# A nanobody against a surface-adhesin protein E-like domain from Silvimonas

Target, a surface-adhesin protein E-like domain-containing protein: MLPLLLATTLFSLDGTNQIDMDSVKRMGNVVTVRMATSGLKLDKDPRIANALSDLELDCTAHKARIVDSFYFDQGYKLVNKTPPHDSKLTPYTDDSVFALVEAKLCDVPALLPAPAPASTK

Starting nanobody, numbered sequentially along the chain: EVQLVESGGGLVQPGGSLRLSCAASGRTFSDYVMAWFRQAPGQEREFVAGIGRRSGTTLYADSVRGRFTNSRDNSKNTLYLQMNSLRAEDTAVYYCAADLFGLGLLSPDEDDYGYWGQGTLVTVSS

Modelled complex:
């Protein structure tokens, strides 16, 4: 577990991606959230094993972007980061991680920190 | 991790056609959004085309829309780029890419791709 997430509420999207429920912010149809990813192996930097990424999702347009990312090795030392950049919101497929974020965050009116338990059904 | 190898590059006259292939190995190809990027000498790498994992949804750069067709055959673990009506400005090394760990973002931003081939050269010259 990344040390930066020890004092927050995590929701698992799948086996490798978790979102920080305390980081969720809403502005109109747009939701932002921080996601933790484990088990990474990237060609451009093989030291990278974990990441924290800030995600932006337009719940109406069904488009998303990765705002920035912080990359960590297996020992959770920061080894790289993307600079903040002005990327465009782009479509995602129905089977993407962003579709899971949409399902968790886009149908909940206004307030998110403790939505109805999705795992009990 | 997926390993990607491009092929099909070569020399072609303006107005001609080429079909590029990207063979995937090592991992399940169908888990990834796939894209083509290109880099001309002295230029930044630029997005050409992307395709969703299963949906058939495609995204094209404006400079190639209507001329290039991105497609995939998941049974053969292969991505294709059919390039028609080629122009001198299409001369570049073409790269195949797979998205960050199958997150599923169909993006024109190269930073959203985590796995890359080594490239195949396309030269469009009279």
């Amino acid at each position: 577990m990344l040390p930066l997430l020890l004092a927050t509420t995590l929701f698992s999207l799948d086996g490798t991606n978790q979102i920080d429920m305390d980081s969720v912010k809403r502005m109109g149809n747009v939701v932002t959230v921080r996601m933790a990813t484990s088990g990474l192996k990237l060609d451009k930097d093989p030291r990278i094993a974990n990441a924290l990424s800030d995600l932006e999702l337009d719940c109406t347009a069904h488009k998303a972007r990765i705002v920035d990312s912080f990359y960590f090795d297996q020992g959770y030392k920061l080894v790289n980061k993307t600079p903040p950049h002005d990327s465009k919101l782009t479509p995602y497929t129905d089977d993407s991680v962003f579709a899971l974020v949409e399902a968790k965050l886009c149908d909940v009116p206004a307030l998110l920190p403790a939505p109805a338990p999705a795992s009990t059904k | 991790e997926v390993q990607l190898v491009e092929s099909g590059g070569g020399l072609v006259q303006p107005g001609g056609s080429l079909r590029l292939s990207c063979a995937a190995s090592g991992r399940t190809f169908s888990d990834y959004v796939m894209a083509w990027f290109r880099q001309a000498p002295g230029q930044e790498r630029e997005f050409v085309a992307g395709i969703g994992r299963r949906s058939g949804t495609t995204l094209y750069a404006d400079s190639v829309r209507g001329r290039f067709t991105n497609s995939r055959d998941n049974s053969k673990n292969t991505l294709y780029l059919q390039m028609n009506s080629l122009r001198a400005e299409d001369t570049a090394v073409y790269y195949c890419a797979a998205d960050l760990f199958g997150l599923g973002l169909l993006s024109p931003d190269e930073d959203d791709y985590g796995y890359w081939g080594q490239g195949t050269l396309v030269t469009v010259s009279s």

All structures here were computed, and every statement about binding is a prediction from a modeled interface, not a measurement.

## The binder loops near target T90–S96

The first candidate carried L106→A in the binder's CDR3 and was expected to reduce affinity. L106 had hydrogen-bonded through its backbone to target T90 and P91, whereas the alanine variant could not be placed reliably on the target. Alanine can form the same backbone bonds, so the leucine side chain may have helped hold the loop in position. The starting design remained the baseline.

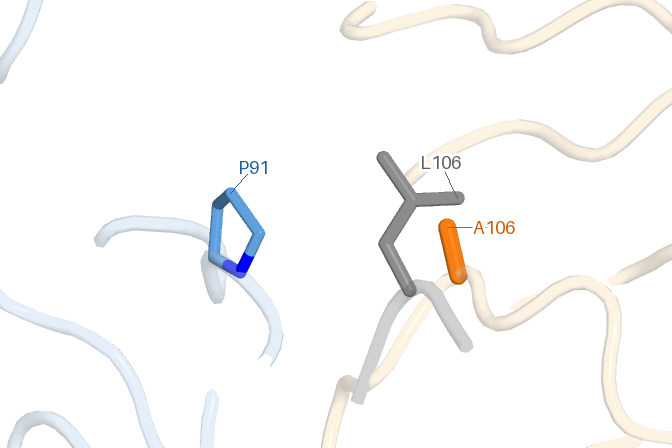
Binder L106→A beside target P91, with the old side chain in gray, the new one in orange and target residues in blue. These views use one predicted model apiece and draw its polar contacts as dashes; only those that persist from model to model count as bonds in the text.

Combining G52→N in CDR2 with G104→V and Y115→Q in CDR3 gave a far poorer predicted binder. The original residues made only glancing contacts: G52 with target T93, G104 with Y92, T93 and S96, and Y115 with K41 and D43. No trustworthy pose emerged for the variant. Replacing glycines so near the target may have crowded the interface, but the three effects could not be separated, and none of the mutations was kept.

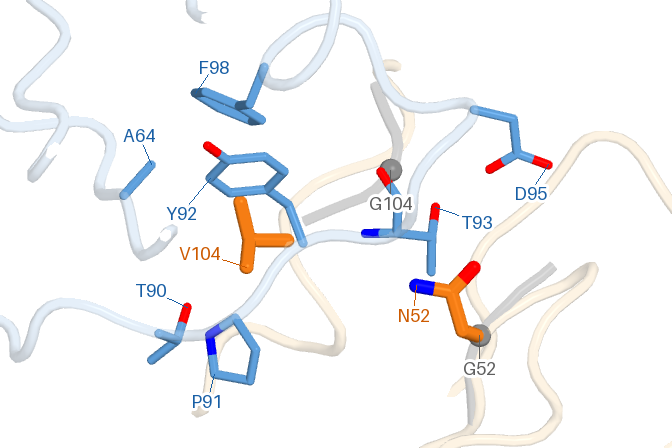
Binder G104→V and G52→N, laid onto the earlier design's pose, with target A64, T90–T93, D95 and F98.

## CDR3 along target K41–D43 and K88–T90

A candidate with G102→H, P108→E and Y115→E, all in CDR3, was strongly favored by the calculation. P108 had rested against target T90. Glutamate kept that contact and also reached target K88, packing against it and forming a salt bridge. Where Y115 had only brushed the surface, E115 lay against target D43 and hydrogen-bonded to its backbone, although this brought two negative charges close. Position 102 had no lasting contact as either glycine or histidine.

Elsewhere, binder L59 settled against target T90 and P91, binder E1 moved from K41 to D43, and binder F101 lost touch with L42. The salt bridge was a plausible contributor, but the predicted gain belonged to the set as a whole. All three mutations entered the baseline.

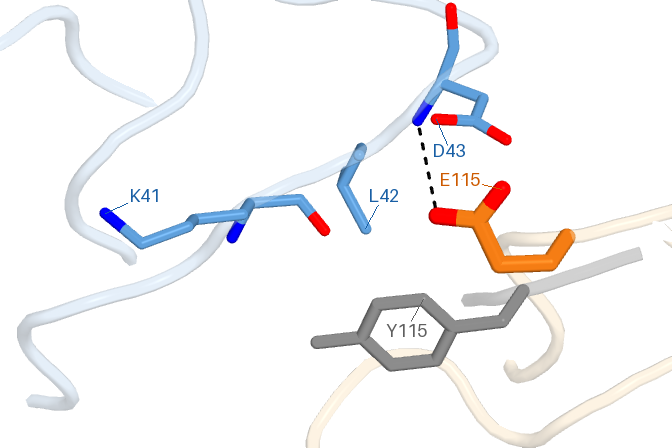
Binder Y115→E next to target K41, L42 and D43.

On this baseline, E108→G was computed to be highly unfavorable. Glycine removed the side chain that paired with target K88 and lay against T90, and the complex could no longer be modeled with confidence. This suggested that the glutamate helped anchor the loop, though the added flexibility of glycine may also have mattered. E108 stayed.

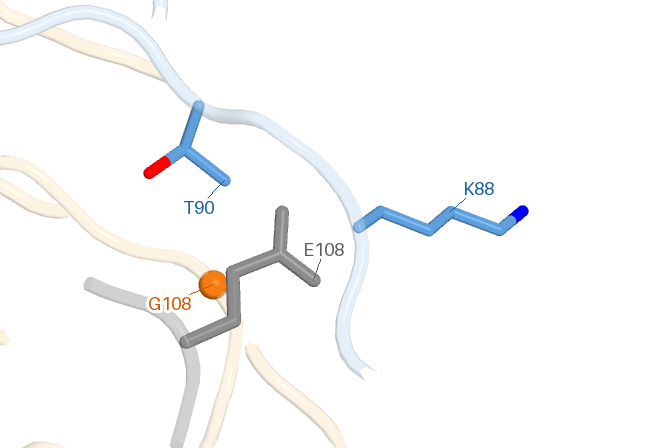
Binder E108→G with target K88 and T90.

Together, G56→N in CDR2 and G104→V and E108→N in CDR3 were expected to reduce affinity sharply. G56 had made no persistent contact, G104 had skimmed target Y92, T93 and S96, and E108 had supplied the charge opposite K88. The variant's pose was uncertain. Neutral asparagine cannot form a salt bridge, and G104→V had now appeared in two disfavored candidates, but neither mutation was isolated. The baseline was unchanged.

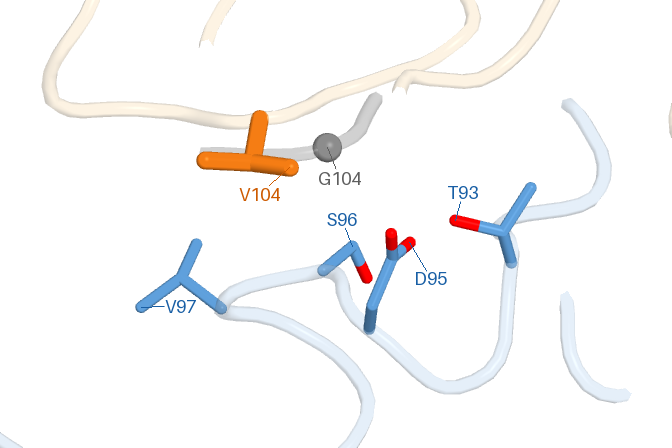
Binder G104→V near target T93, D95, S96 and V97.

## The middle of CDR3 and its neighbors, from target A64 to F98

S107→D was heavily disfavored and was dropped. The CDR3 serine had only grazed target T90, yet aspartate left the nanobody without a well-defined placement. So light a contact did not explain the result. One possibility was that another acid beside binder E108 and D109 disturbed the loop.

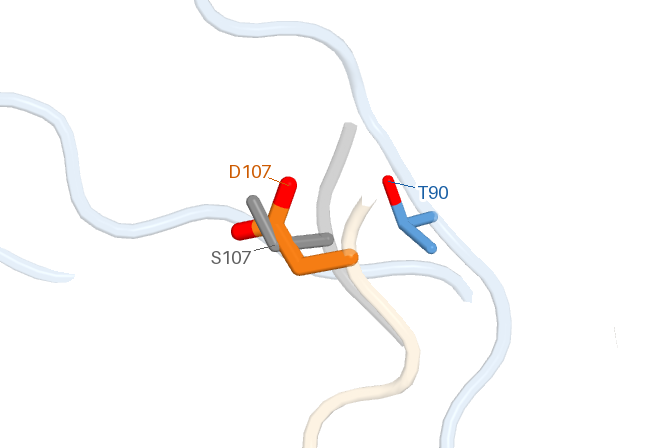
Binder S107→D beside target T90.

The CDR3 mutations L105→R, D112→V and G114→K together produced a much poorer predicted binder. In the baseline, L105 sat against target A64, R65 and F98, D112 lay against I66, and G114 just reached K44. No reliable arrangement was found for the variant. Arginine would bring a positive charge to a largely nonpolar patch near target R65, and lysine would add one near K44. Either could have been costly, as could the loss of D112, and all three mutations were discarded.

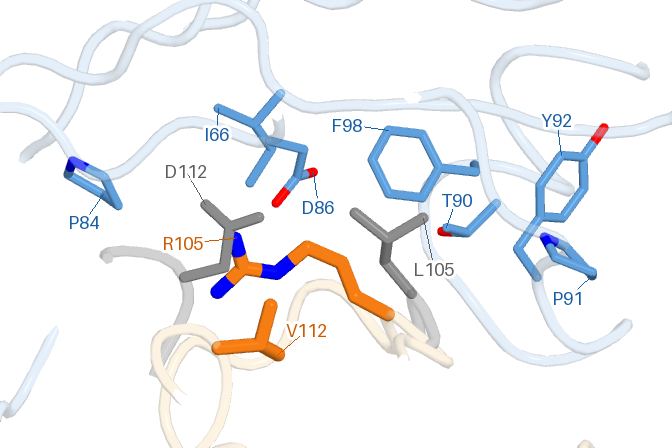
Binder L105→R and D112→V with target I66, P84, D86, T90–Y92 and F98.

Alone, L105→F was also computed to be very unfavorable. Leucine's fit against target A64, R65 and F98 gave way to an uncertain pose. Because phenylalanine is also hydrophobic, size or shape was the likelier problem: the site may not accommodate a rigid ring or a long arginine. The baseline kept L105.

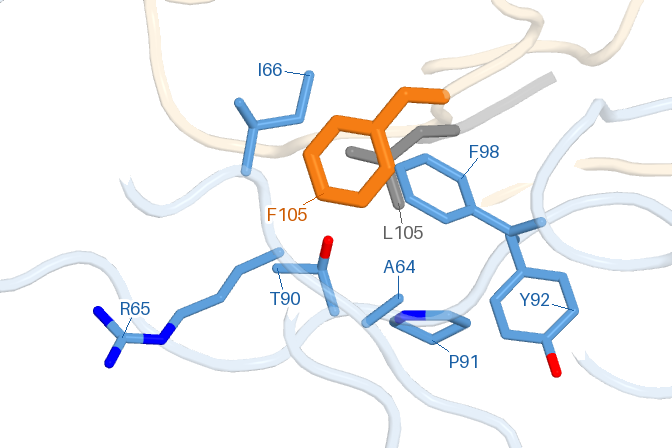
Binder L105→F among target A64–I66, T90–Y92 and F98.

L106→T was expected to reduce affinity substantially. In this baseline, L106 packed against target P91 as well as making its backbone hydrogen bonds to T90 and P91. The threonine variant could not be confidently docked and was set aside. Both threonine and alanine are shorter than leucine, which suggested that this position needed a larger nonpolar side chain to support the backbone pairing.

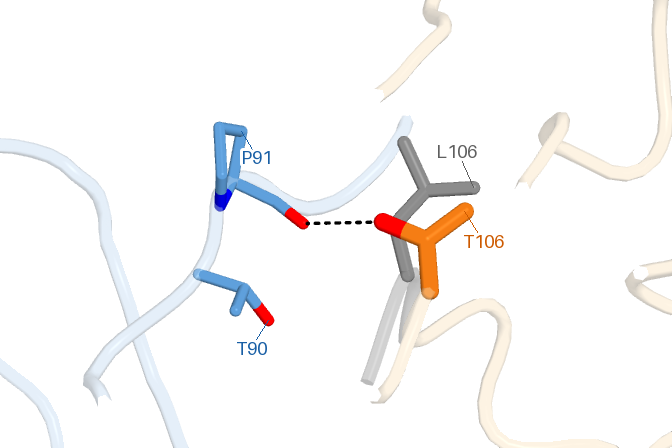
Binder L106→T against target T90 and P91.

The calculation strongly disfavored G52→K in CDR2. Glycine had made only faint contact with target T93, and the lysine variant had no dependable pose despite the acidic target residues D94 and D95 nearby. Together with the earlier candidate containing G52→N, this hinted that there was little room for a side chain here. Glycine was retained.

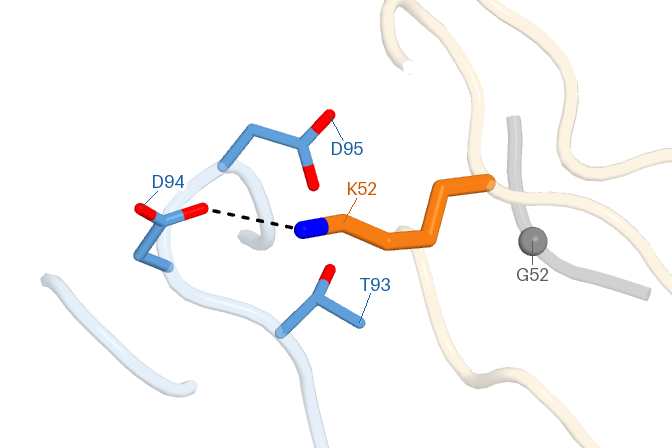
Binder G52→K near target T93, D94 and D95.

## The flanks of CDR3, at target L40–D43, I66 and T82–H85

D111→L in CDR3 was expected to enhance affinity. Aspartate had hovered at the edge of target T82, P83 and H85, whereas leucine packed against P83 and H85. The proline and histidine rings offer surfaces that a nonpolar side chain can cover without the cost of stripping water from a charge, which probably explained the predicted gain. Binder E1 lost its contact with target D43, and binder L59 its contact with P91. L111 was carried forward.

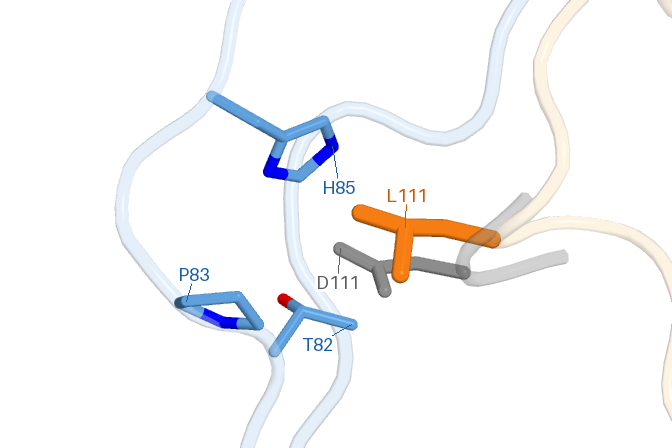
Binder D111→L with target T82, P83 and H85.

With F101→L in CDR3, the nanobody became a much better predicted binder. Phenylalanine had touched target L40 and Y71. Leucine kept only the L40 contact, while binder E115 gained one with target L42. These changes did not readily account for so large an effect, although the smaller, more flexible side chain may have let the loop seat more comfortably. This candidate became the baseline.

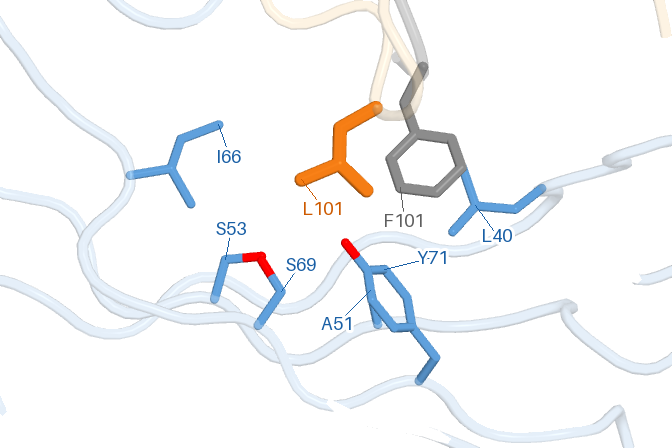
Binder F101→L among target L40, A51, S53, I66, S69 and Y71.

D112→E, which lengthened a CDR3 side chain while preserving its charge, was computed to be unfavorable. Both residues lay against target I66. Binder Q3 gained a hydrogen bond to target D43, and binder D109 lost its packing against S87. The extra length may have shifted the loop, but the contacts offered no clear cause. D112 was kept.

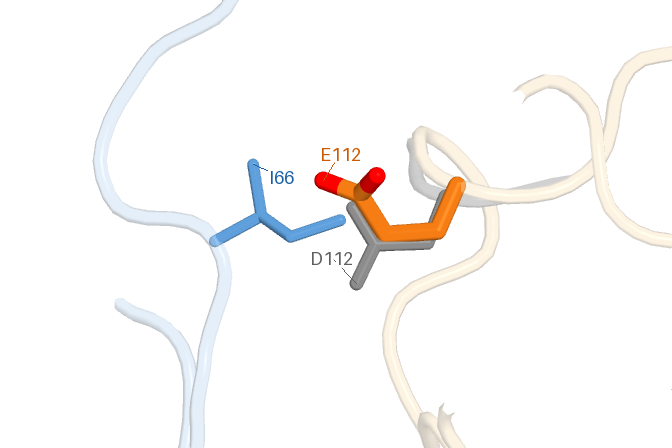
Binder D112→E beside target I66.

Restoring the original tyrosine with E115→Y gave a poorer predicted binder. Glutamate had packed against target L42 and hydrogen-bonded to the backbone of D43. Tyrosine bonded to the K41 backbone instead and spread across K41, L42 and D43. Broader contact and relief of the like-charge pairing might have been expected to help, so the contacts left the result unexplained. The comparison did support glutamate over tyrosine in this background, and E115 stayed.

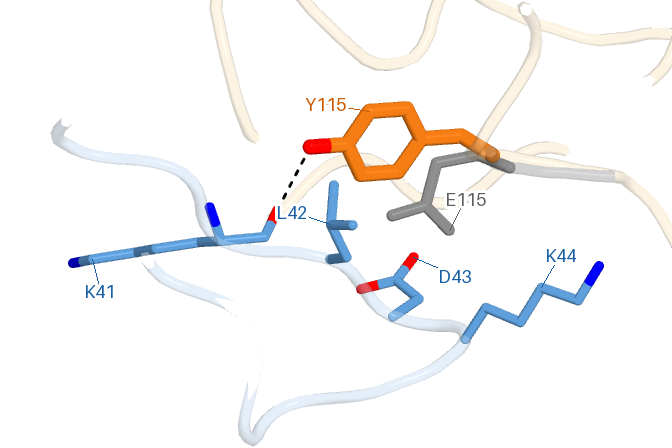
Binder E115→Y along target K41, L42, D43 and K44.

The reversion L111→D was expected to reduce affinity. Leucine's packing against target P83 and H85 disappeared, and aspartate made no sustained contact. Binder E115 also lost target L42, while binder T57 picked up T93 and binder D109 packed against H85. Leucine had now been favored over aspartate in two backgrounds, and it remained in the baseline.

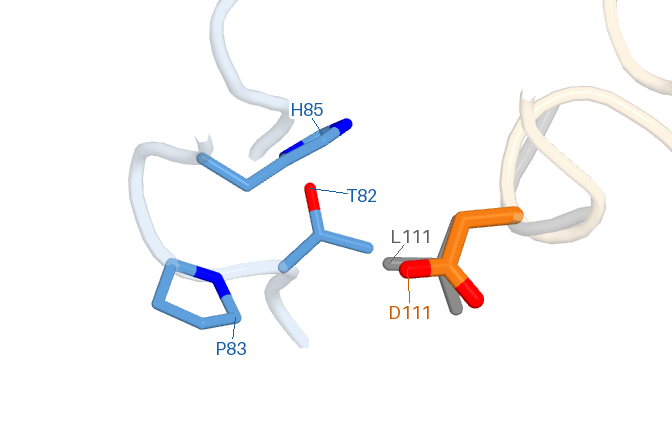
Binder L111→D with target T82, P83 and H85.

## The interface as a whole

The best design carried F101→L, G102→H, P108→E, D111→L and Y115→E. It was a far better predicted binder than the start, with a confidently modeled interface.

Its sequence: EVQLVESGGGLVQPGGSLRLSCAASGRTFSDYVMAWFRQAPGQEREFVAGIGRRSGTTLYADSVRGRFTNSRDNSKNTLYLQMNSLRAEDTAVYYCAADLLHLGLLSEDELDYGEWGQGTLVTVSS

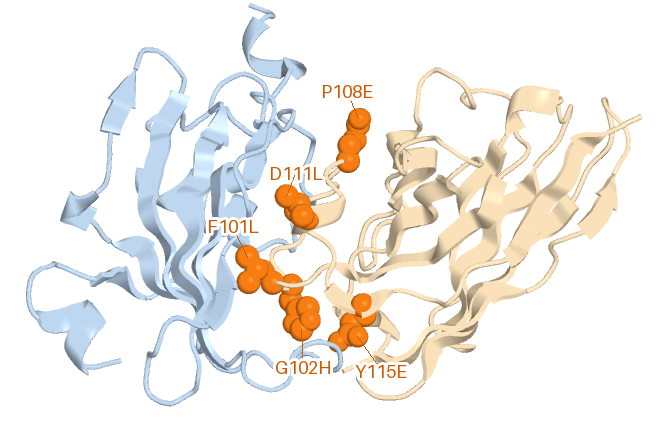
The whole final complex, with the target in pale blue, the binder in pale orange and side chains that differ from the start as orange spheres.

The predictions favored an interface carried mainly by CDR3 leucines. Binder L101 met target L40, L105 met A64–I66 and F98, L106 paired with T90 and P91, and L111 covered P83 and H85. Binder L100, against target L42 and Y71, and L103, against M35, V97 and F98, completed this surface but were never varied.

Around that core, the calculation favored binder E108 opposite target K88, aspartate over glutamate at binder 112, and glutamate over tyrosine at 115. Hydrogen bonds from binder R53 to the target D95 backbone and from binder D109 to H85 persisted but went untested, and the contribution of H102 was never isolated.

The changes to avoid, by these predictions, were phenylalanine at binder 101 or 105, shorter side chains at 106, glycine at 108, aspartate at 107 or 111, and lysine at 52. Keeping G104 also looked prudent, although valine there was tried only alongside other mutations.